Substitutions in a minibinder against PhnH

The target is alpha-D-ribose 1-methylphosphonate 5-triphosphate synthase subunit PhnH, from Pleomorphomonas.

Target sequence: MPHATSLLDASLDGGFGQPVFEAQAAFRLLMDAMARPGSRHRVDADVAASGLSGPAQATLALTLCDADTPVWCNDAPPALGAWLAFHTGASLTIVPGEAAFAFVGPGGAVPDDLPLGTQDYPDRSATLVVEVRGFGEGERFRLAGPGIDGSCDLAVDGLPEDFAAFRAANRALFPRGLDVVLTAGREIVALPRSTHFIPSEG

Starting minibinder sequence: DAEEAIKEAFKIFRFLMKALLKYFMANPGDDKEKAFEELAEYVMDLFEEELEAIENGEFEKLEEYEERFFEAYEELEELRRRR

Modelled complex:
Amino acid sequence: MPHATSLLDASLDGGFGQPVFEAQAAFRLLMDAMARPGSRHRVDADVAASGLSGPAQATLALTLCDADTPVWCNDAPPALGAWLAFHTGASLTIVPGEAAFAFVGPGGAVPDDLPLGTQDYPDRSATLVVEVRGFGEGERFRLAGPGIDGSCDLAVDGLPEDFAAFRAANRALFPRGLDVVLTAGREIVALPRSTHFIPSEG
Amino acid sequence: DAEEAIKEAFKIFRFLMKALLKYFMANPGDDKEKAFEELAEYVMDLFEEELEAIENGEFEKLEEYEERFFEAYEELEELRRRR
Repeated sequence: MPHATSLLDASLDGGFGQPVFEAQAAFRLLMDAMARPGSRHRVDADVAASGLSGPAQATLALTLCDADTPVWCNDAPPALGAWLAFHTGASLTIVPGEAAFAFVGPGGAVPDDLPLGTQDYPDRSATLVVEVRGFGEGERFRLAGPGIDGSCDLAVDGLPEDFAAFRAANRALFPRGLDVVLTAGREIVALPRSTHFIPSEG
Repeated sequence: DAEEAIKEAFKIFRFLMKALLKYFMANPGDDKEKAFEELAEYVMDLFEEELEAIENGEFEKLEEYEERFFEAYEELEELRRRR
């Protein structure tokens, strides 16, 4: 019966085909990414949502979002709200200060006023997910911090303007602040708030 | 039934793993990082054990698994509060 129901079903497509197993794989991947900031990880699930930039962002949403995590997304299409509600129970918010997750597309501006957590509950901050053009090329950074032996290099093409200044300002808030996950299609690089950028030697 | 048991087990697993990831990102002191990672691995292994038990029809074990997940959550909260 290809009617309005069929069109609605199509707008809700793109979730996990095997939610239990695919979420397990995603959790393991995300723990590895968080434990080794700056390292590149690739999601395998065939997932998609209108308004999210690719499979990595869709995987993050399906894995991490729920009714207790309002989602902010720049230029969110109406279909994204239905998709989130159906697959995760999460709702969209237009108020950045309410967001537990903020998804930013290519070239999108990071919103002001995302929750930064408190001294006693730094985990009550937003997680910022930013789509970039790619890794291994573009602007180069040297990273240090927990999970990094000495330092490691990261090259990113398509970061928001003044991203290094953003990271420095965020670091000054520690233990408060935002955690960042960079995505490019299927790739994920985690940048927890504790990971800092150090100058490259010339 | 098995399908319903899997759904309930997954809800508990997902809740705990989401909390673990968030606390790990937000509060990774050098002294805590390994402990969070080990706890996450334990929780992932526990869920795999529970799924196997459900597939084998061992539903009497589900209460034990729920208690072990609760204990893991208590450990997570203790790690979060440690300075």

Every structure and outcome here comes from computational prediction, and none has been measured in an assay.

1. Changing the binder's phenylalanine 13 to tyrosine, arginine 14 to tyrosine and methionine 25 to alanine is predicted to impair recognition of the target. True? Result: Not true; predicted recognition improves. All three sit on the first helix. Tyr13 keeps the target's Phe27 but leaves Gln24. Arg14 hydrogen-bonded to the target backbone at Leu62, Thr63 and Cys65; Tyr14 bonds to the Leu64 backbone and Asp66, still lying against Phe27. Ala25 gives up the target's Met34, but its backbone bonds to Ser194, perhaps because a small side chain allows a closer approach. The substitutions share the credit, and this variant becomes the parent, the best design so far.

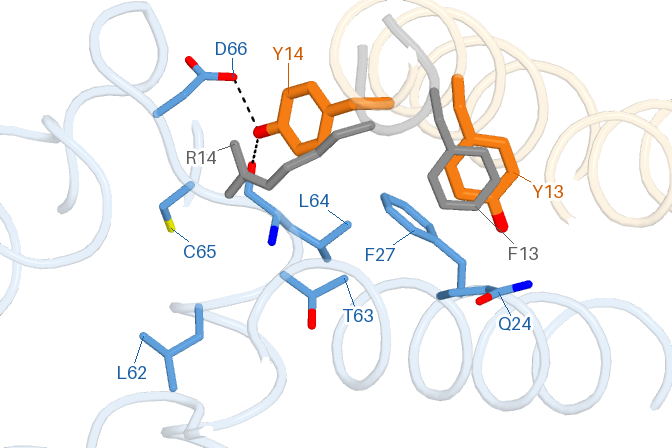
Arginine 14 to tyrosine and phenylalanine 13 to tyrosine near the target's Phe27, Leu64 and Asp66, with old side chains gray, new ones orange and target residues blue. These views use one predicted model apiece and draw its polar contacts as dashes; only those that persist from model to model count as bonds in the text.

2. With tyrosine 14 to histidine, methionine 17 to leucine and alanine 25 to tyrosine, is predicted binding better, worse or the same as the parent's? Result: Much worse. His14 bonds to the target's Thr63 backbone but loses Phe27, Leu64 and Asp66, while Leu17 keeps Phe27. Tyr25 reaches the target backbone at Met31 and Ala35, abandoning Asp179 and Ser194. The new bonds apparently cannot replace the old, and the parent stays.

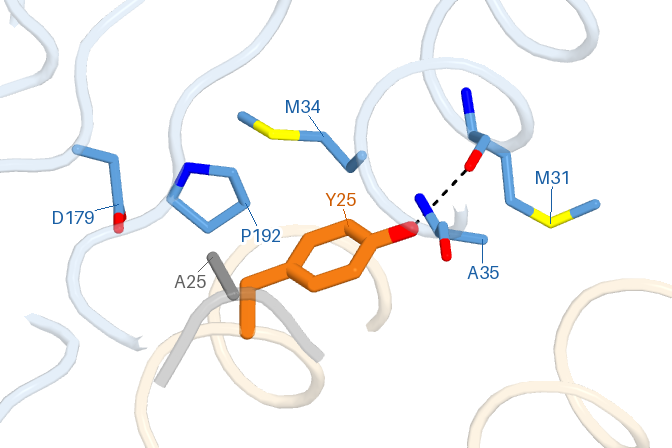
Alanine 25 to tyrosine, with the target's Met31, Met34, Ala35 and Asp179.

3. Are leucine 21 to isoleucine, glutamate 41 to arginine and leucine 51 to phenylalanine predicted to improve on the parent? Result: No, a large step backward. Ile21 retains the target's nonpolar Phe27, Leu30 and Met31, and Phe51 gains Val20. On the second helix, however, Glu41 formed a salt bridge with the target's Arg28; Arg41 puts a like charge there, though it pairs with Asp32. Repulsion may contribute, as may the binder's Tyr14 losing its hydrogen bonds.

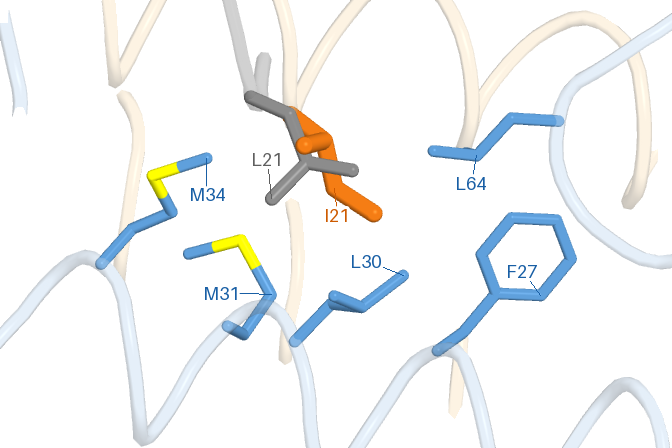
Leucine 21 to isoleucine, with the target's Phe27, Leu30, Met31 and Leu64.

4. Evaluate alanine 25 to arginine with alanine 26 to aspartate: a better, worse or equivalent predicted binder? Result: A much worse binder. Arg25 forms a salt bridge with the target's Asp179, but approaches the positive Arg193 and loses the Ser194 bond. Ala26 touched the target's Arg193, whereas Asp26 lies beside the negative Asp123. With both charges present in this patch, a charged side chain may meet repulsion as readily as attraction.

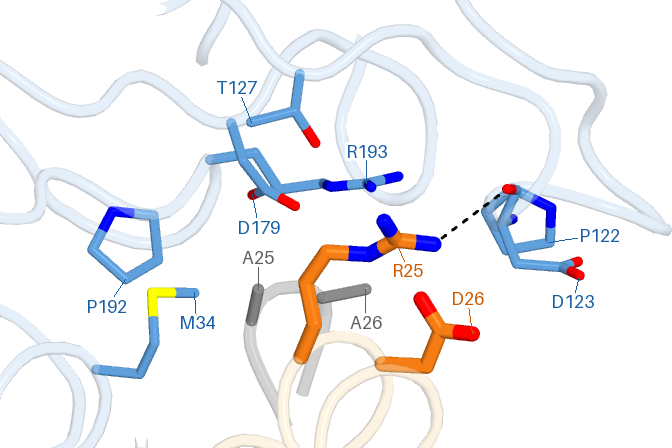
Alanine 25 to arginine and alanine 26 to aspartate, with the target's Asp123, Asp179 and Arg193.

5. Is the variant with glycine 29 to asparagine and methionine 44 to asparagine predicted to be the better binder? Result: Yes, predicted better, and it becomes the parent. Loop position 29 only grazes the target's Pro146, before and after. On the second helix, Asn44 stays against the target's Arg28 but loses Met31. The gains lie elsewhere: the binder's Ala25 adds a backbone-to-backbone hydrogen bond with the target's Ser194, and its Asp30 bonds to the target's Gly147 backbone. The loop region may settle more snugly, though neither substitution can be credited alone.

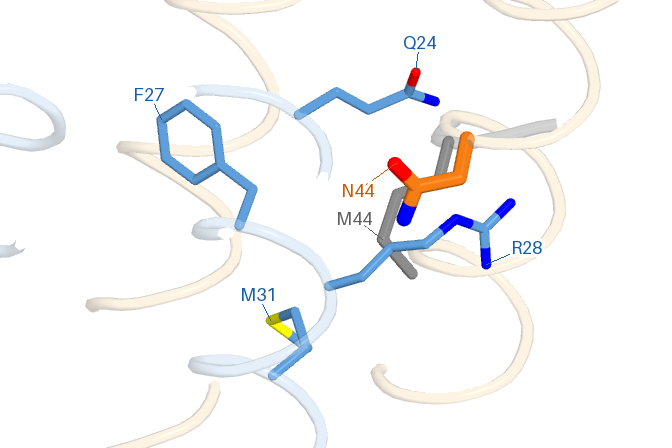
Methionine 44 to asparagine, with the target's Gln24, Arg28 and Met31.

6. Methionine 17 to isoleucine with arginine 82 to leucine is predicted to impair recognition. True? Result: True, predicted recognition suffers. Position 82 has no lasting target contact in either form. Met17 spans the target's Phe27 and Met31, but the shorter, branched Ile17 reaches only Phe27. The binder's Leu21 also loses Phe27, suggesting looser packing in the nonpolar center of the interface.

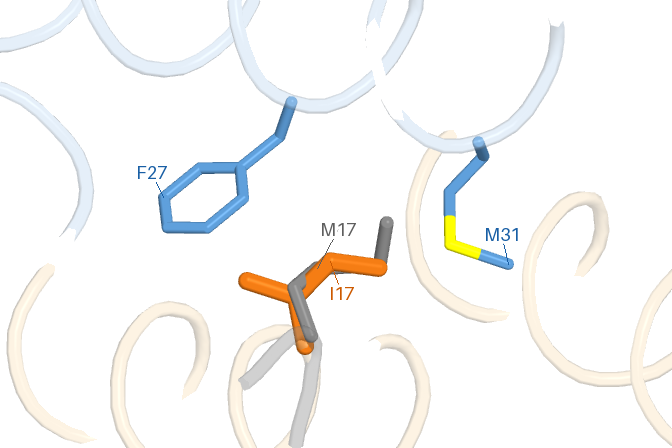
Methionine 17 to isoleucine, with the target's Phe27 and Met31.

7. Do leucine 21 to glutamine, phenylalanine 24 to leucine and alanine 25 to arginine leave predicted binding better, worse or the same? Result: Much worse. Leu24 preserves contact with the target's Met31, Met34 and Ala35, but polar Gln21 leaves Phe27, Leu30 and Met31 for Leu64. Arg25 again pairs with the target's Asp179 and loses Ser194, while the binder's Lys22 loses its bonds to the target's Ser125 and Thr127. Arginine may be intruding on the site that lysine serves.

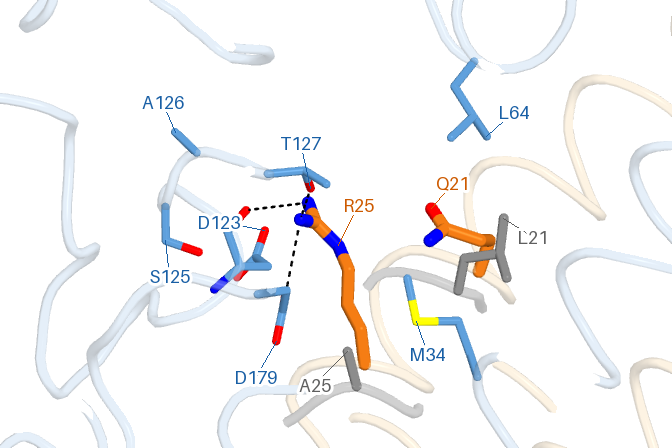
Alanine 25 to arginine and leucine 21 to glutamine, with the target's Leu64, Ser125, Thr127 and Asp179.

8. Is phenylalanine 24 to isoleucine with alanine 26 to phenylalanine a predicted improvement on the parent? Result: No, roughly equal, so the parent stays. Ile24 covers the target's Met31, Met34 and Ala35 as Phe24 did, suggesting that a nonpolar side chain here need not be aromatic. Phe26 keeps the target's Arg193 and adds Pro122 and Asp123, without net benefit.

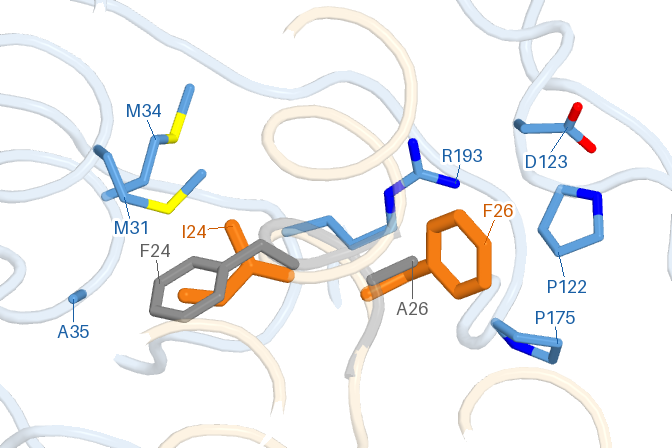
Alanine 26 to phenylalanine and phenylalanine 24 to isoleucine, with the target's Met31, Met34, Asp123 and Arg193.

9. Evaluate alanine 26 to phenylalanine with leucine 51 to valine: is the prediction better, worse or equivalent? Result: Equivalent. Val51 touches the target's Phe21 as leucine did. Phe26 extends beyond the target's Arg193 to Pro122, Asp123 and Phe174. Position 26 seems to have room for a ring, but again the wider contact brings no advantage.

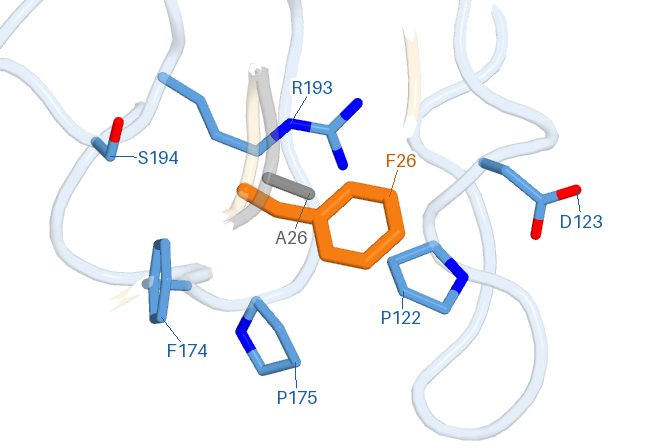
Alanine 26 to phenylalanine, with the target's Pro122, Asp123, Phe174 and Arg193.

10. Do tyrosine 14 to arginine and glutamate 48 to aspartate give a better predicted binder? Result: No, predicted comparable. Arg14 keeps the target's Phe27, bonds to the backbone from Thr63 to Cys65 and forms a salt bridge with Asp66. Asp48 retains glutamate's bonds to the target's Gln24 and Arg28, although the binder's Glu41 and Asp45 lose their salt bridges to Arg28. Both tyrosine and arginine seem to suit position 14, each being long and able to donate hydrogen bonds.

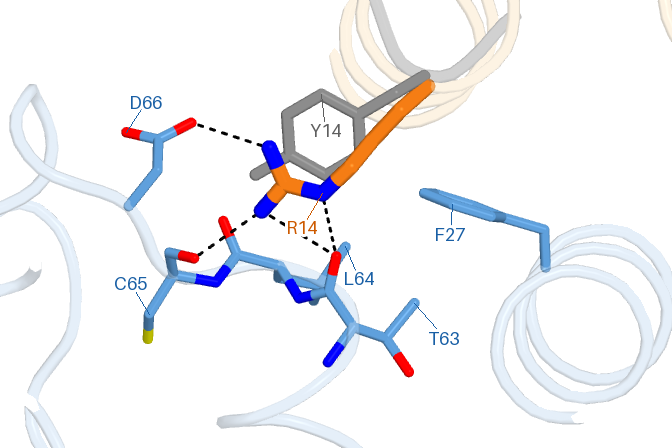
Tyrosine 14 to arginine, with the target's Phe27, Thr63, Leu64, Cys65 and Asp66.

11. Leucine 21 to phenylalanine with alanine 25 to asparagine is predicted to impair recognition. True? Result: True, predicted recognition declines. Phe21 keeps the target's Leu30 but exchanges Phe27 and Met31 for Met34 and Leu64. Asn25 bonds to the target's Asp179 while losing Pro192 and Ser194. The added bulk may keep the first helix from sitting as it does in the parent.

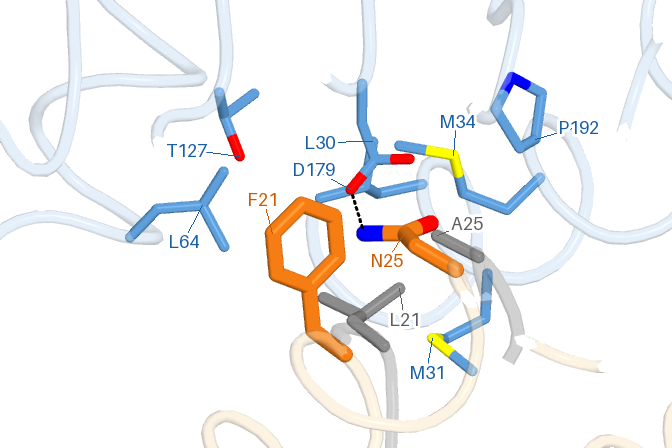
Leucine 21 to phenylalanine and alanine 25 to asparagine, with the target's Leu30, Met34, Leu64 and Asp179.

12. With tyrosine 13 to phenylalanine, leucine 21 to phenylalanine and alanine 25 to leucine, is predicted binding better, worse or the same? Result: Much worse. Phe13 preserves contact with the target's Gln24 and Phe27. Phe21 abandons all of leucine's partners for the target's Met34, Leu64 and Phe101. Leu25 adds the target's Met34 but loses the Ser194 bonds, so nonpolar bulk seems no more welcome here than polar bulk.

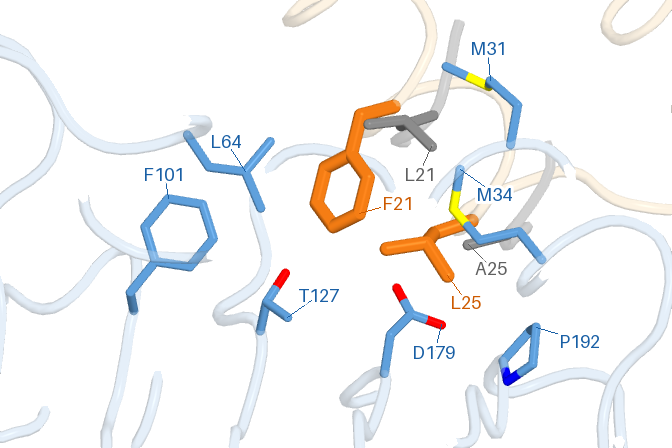
Leucine 21 to phenylalanine and alanine 25 to leucine, with the target's Met34, Leu64, Phe101 and Asp179.

13. Are alanine 25 to serine, glutamate 41 to glycine and asparagine 44 to aspartate predicted to improve on the parent? Result: No, a large step backward. Even small Ser25 forfeits the target's Ser194, bonding to Asp179 instead. Asp44 gains a salt bridge to the target's Arg28, but those from the binder's positions 41 and 45 disappear. Glycine also tends to destabilize helices, so several causes are possible.

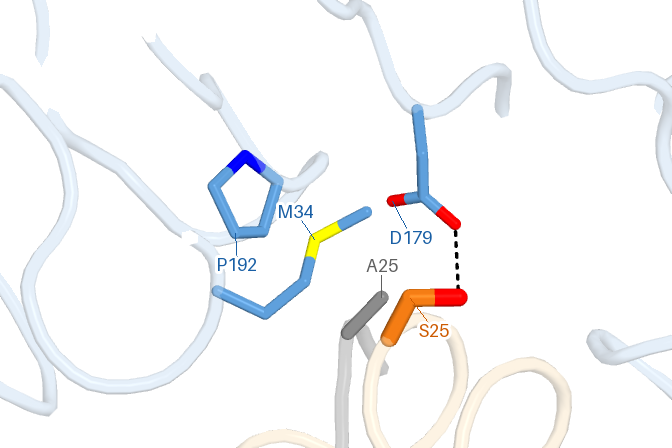
Alanine 25 to serine, with the target's Met34, Asp179 and Pro192.

14. Evaluate isoleucine 6 to valine with arginine 80 to alanine: a better, worse or equivalent predicted binder? Result: A much worse binder. Ile6 rests against the target's Val20, which the shorter Val6 only brushes. Ala80, on the third helix, loses arginine's faint contact with the target's Asp120. The binder's Met17 also loses the target's Met31, and its Ala25 loses the bond to the target's Ser194 backbone. These modest changes do not fully explain so large a drop.

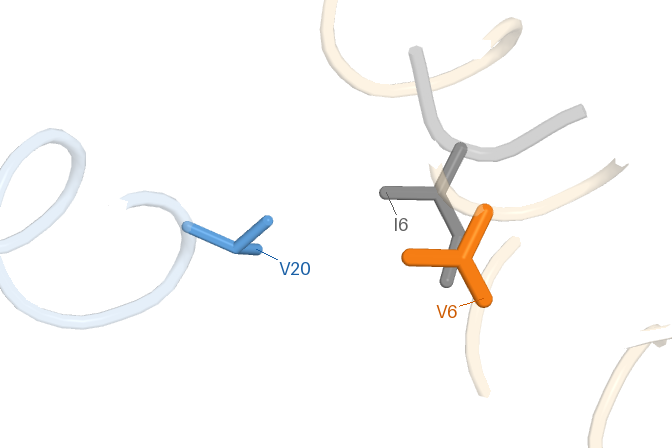
Isoleucine 6 to valine, with the target's Val20.

15. Is the variant with phenylalanine 10 to valine, leucine 21 to glutamine and glutamate 37 to threonine predicted to be the better binder? Result: No, predicted much worse. Phe10 covers the target's Val20 and Ala23, while Val10 only skims Val20 and Leu8. Gln21 loses the target's Phe27, and Thr37 loses the salt bridge to Arg36. Nonpolar cover and charge pairing diminish together, and either could matter.

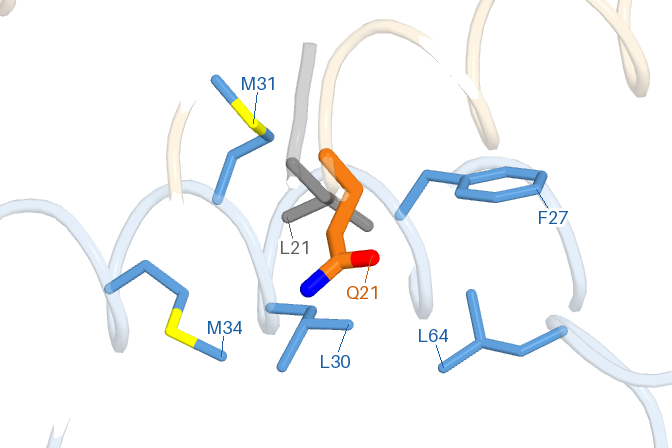
Leucine 21 to glutamine, with the target's Phe27, Leu30 and Met31.

16. Leucine 21 to isoleucine with alanine 40 to arginine is predicted to impair recognition. True? Result: True, predicted recognition falls sharply. Ile21 keeps the target's Phe27 and Leu30 but loses Met31. Arg40 touches the target's Met31 as alanine did, yet brings a positive charge near Arg28. As in trial 3, repulsion is a plausible contributor, and the binder's Tyr14 loses its bonds to the target's Leu64 and Asp66.

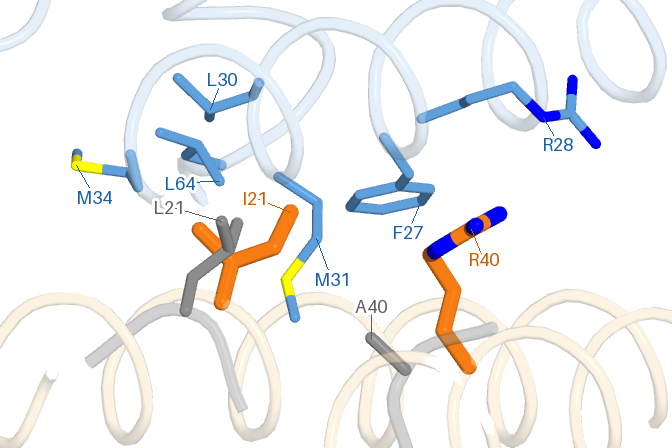
Leucine 21 to isoleucine and alanine 40 to arginine, with the target's Phe27, Arg28, Leu30 and Met31.

17. Do leucine 21 to isoleucine and glutamate 33 to valine leave predicted binding better, worse or the same? Result: Worse. Ile21 keeps leucine's partners, and Val33 retains the target's Pro146 while trading Gly147 for Ala35. Elsewhere, the binder's Ile6 loses the target's Val20 and its Met17 loses the target's Met31. Isoleucine's branching near the backbone may shift the helix, although this substitution is never tested alone.

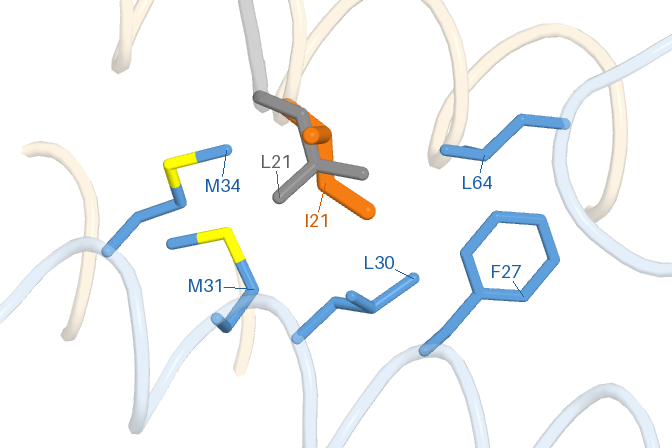
Leucine 21 to isoleucine, with the target's Phe27, Leu30 and Met31.

The best predicted design is the parent from trial 5, which carries Tyr13, Tyr14, Ala25, Asn29 and Asn44.

Final minibinder sequence: DAEEAIKEAFKIYYFLMKALLKYFAANPNDDKEKAFEELAEYVNDLFEEELEAIENGEFEKLEEYEERFFEAYEELEELRRRR

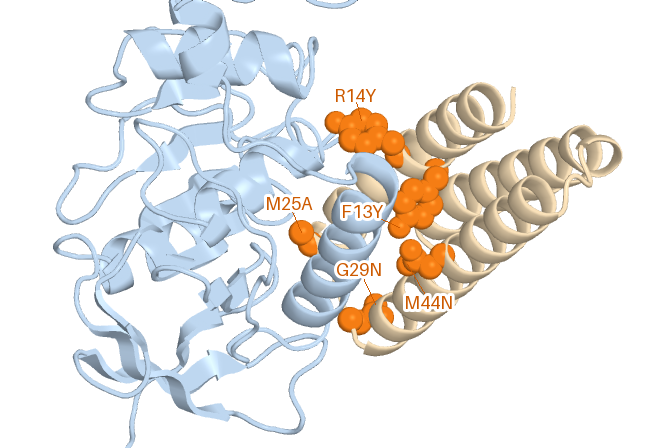
The whole final complex, with the target pale blue, the binder pale orange and side chains that differ from the start as orange spheres.

The predictions favor a first helix that lays nonpolar side chains along the target's helix from Val20 to Ala35. On the binder, that means Ile6 and Phe10 at full size, an aromatic ring at 13, methionine at 17, leucine at 21, and phenylalanine or isoleucine at 24. Tyrosine or arginine at 14 engages the target's loop around Leu64 and Asp66, while the binder's Lys18 and Lys22 pair with the target's Asp66 and Asp179. Alanine is favored at 25, where the backbone can bond to the target's Ser194. The binder's second helix offers acidic side chains at 41, 45 and 48 to the target's Arg28, and at 37 to its Arg36.

The predictions argue against anything larger than alanine at binder position 25, replacing Leu21, or placing positive charge near the target's Arg28, although each is inferred from substitutions made in combination. Extra contacts alone are not enough: the favored design preserves the nonpolar center together with the hydrogen bonds on either side of it.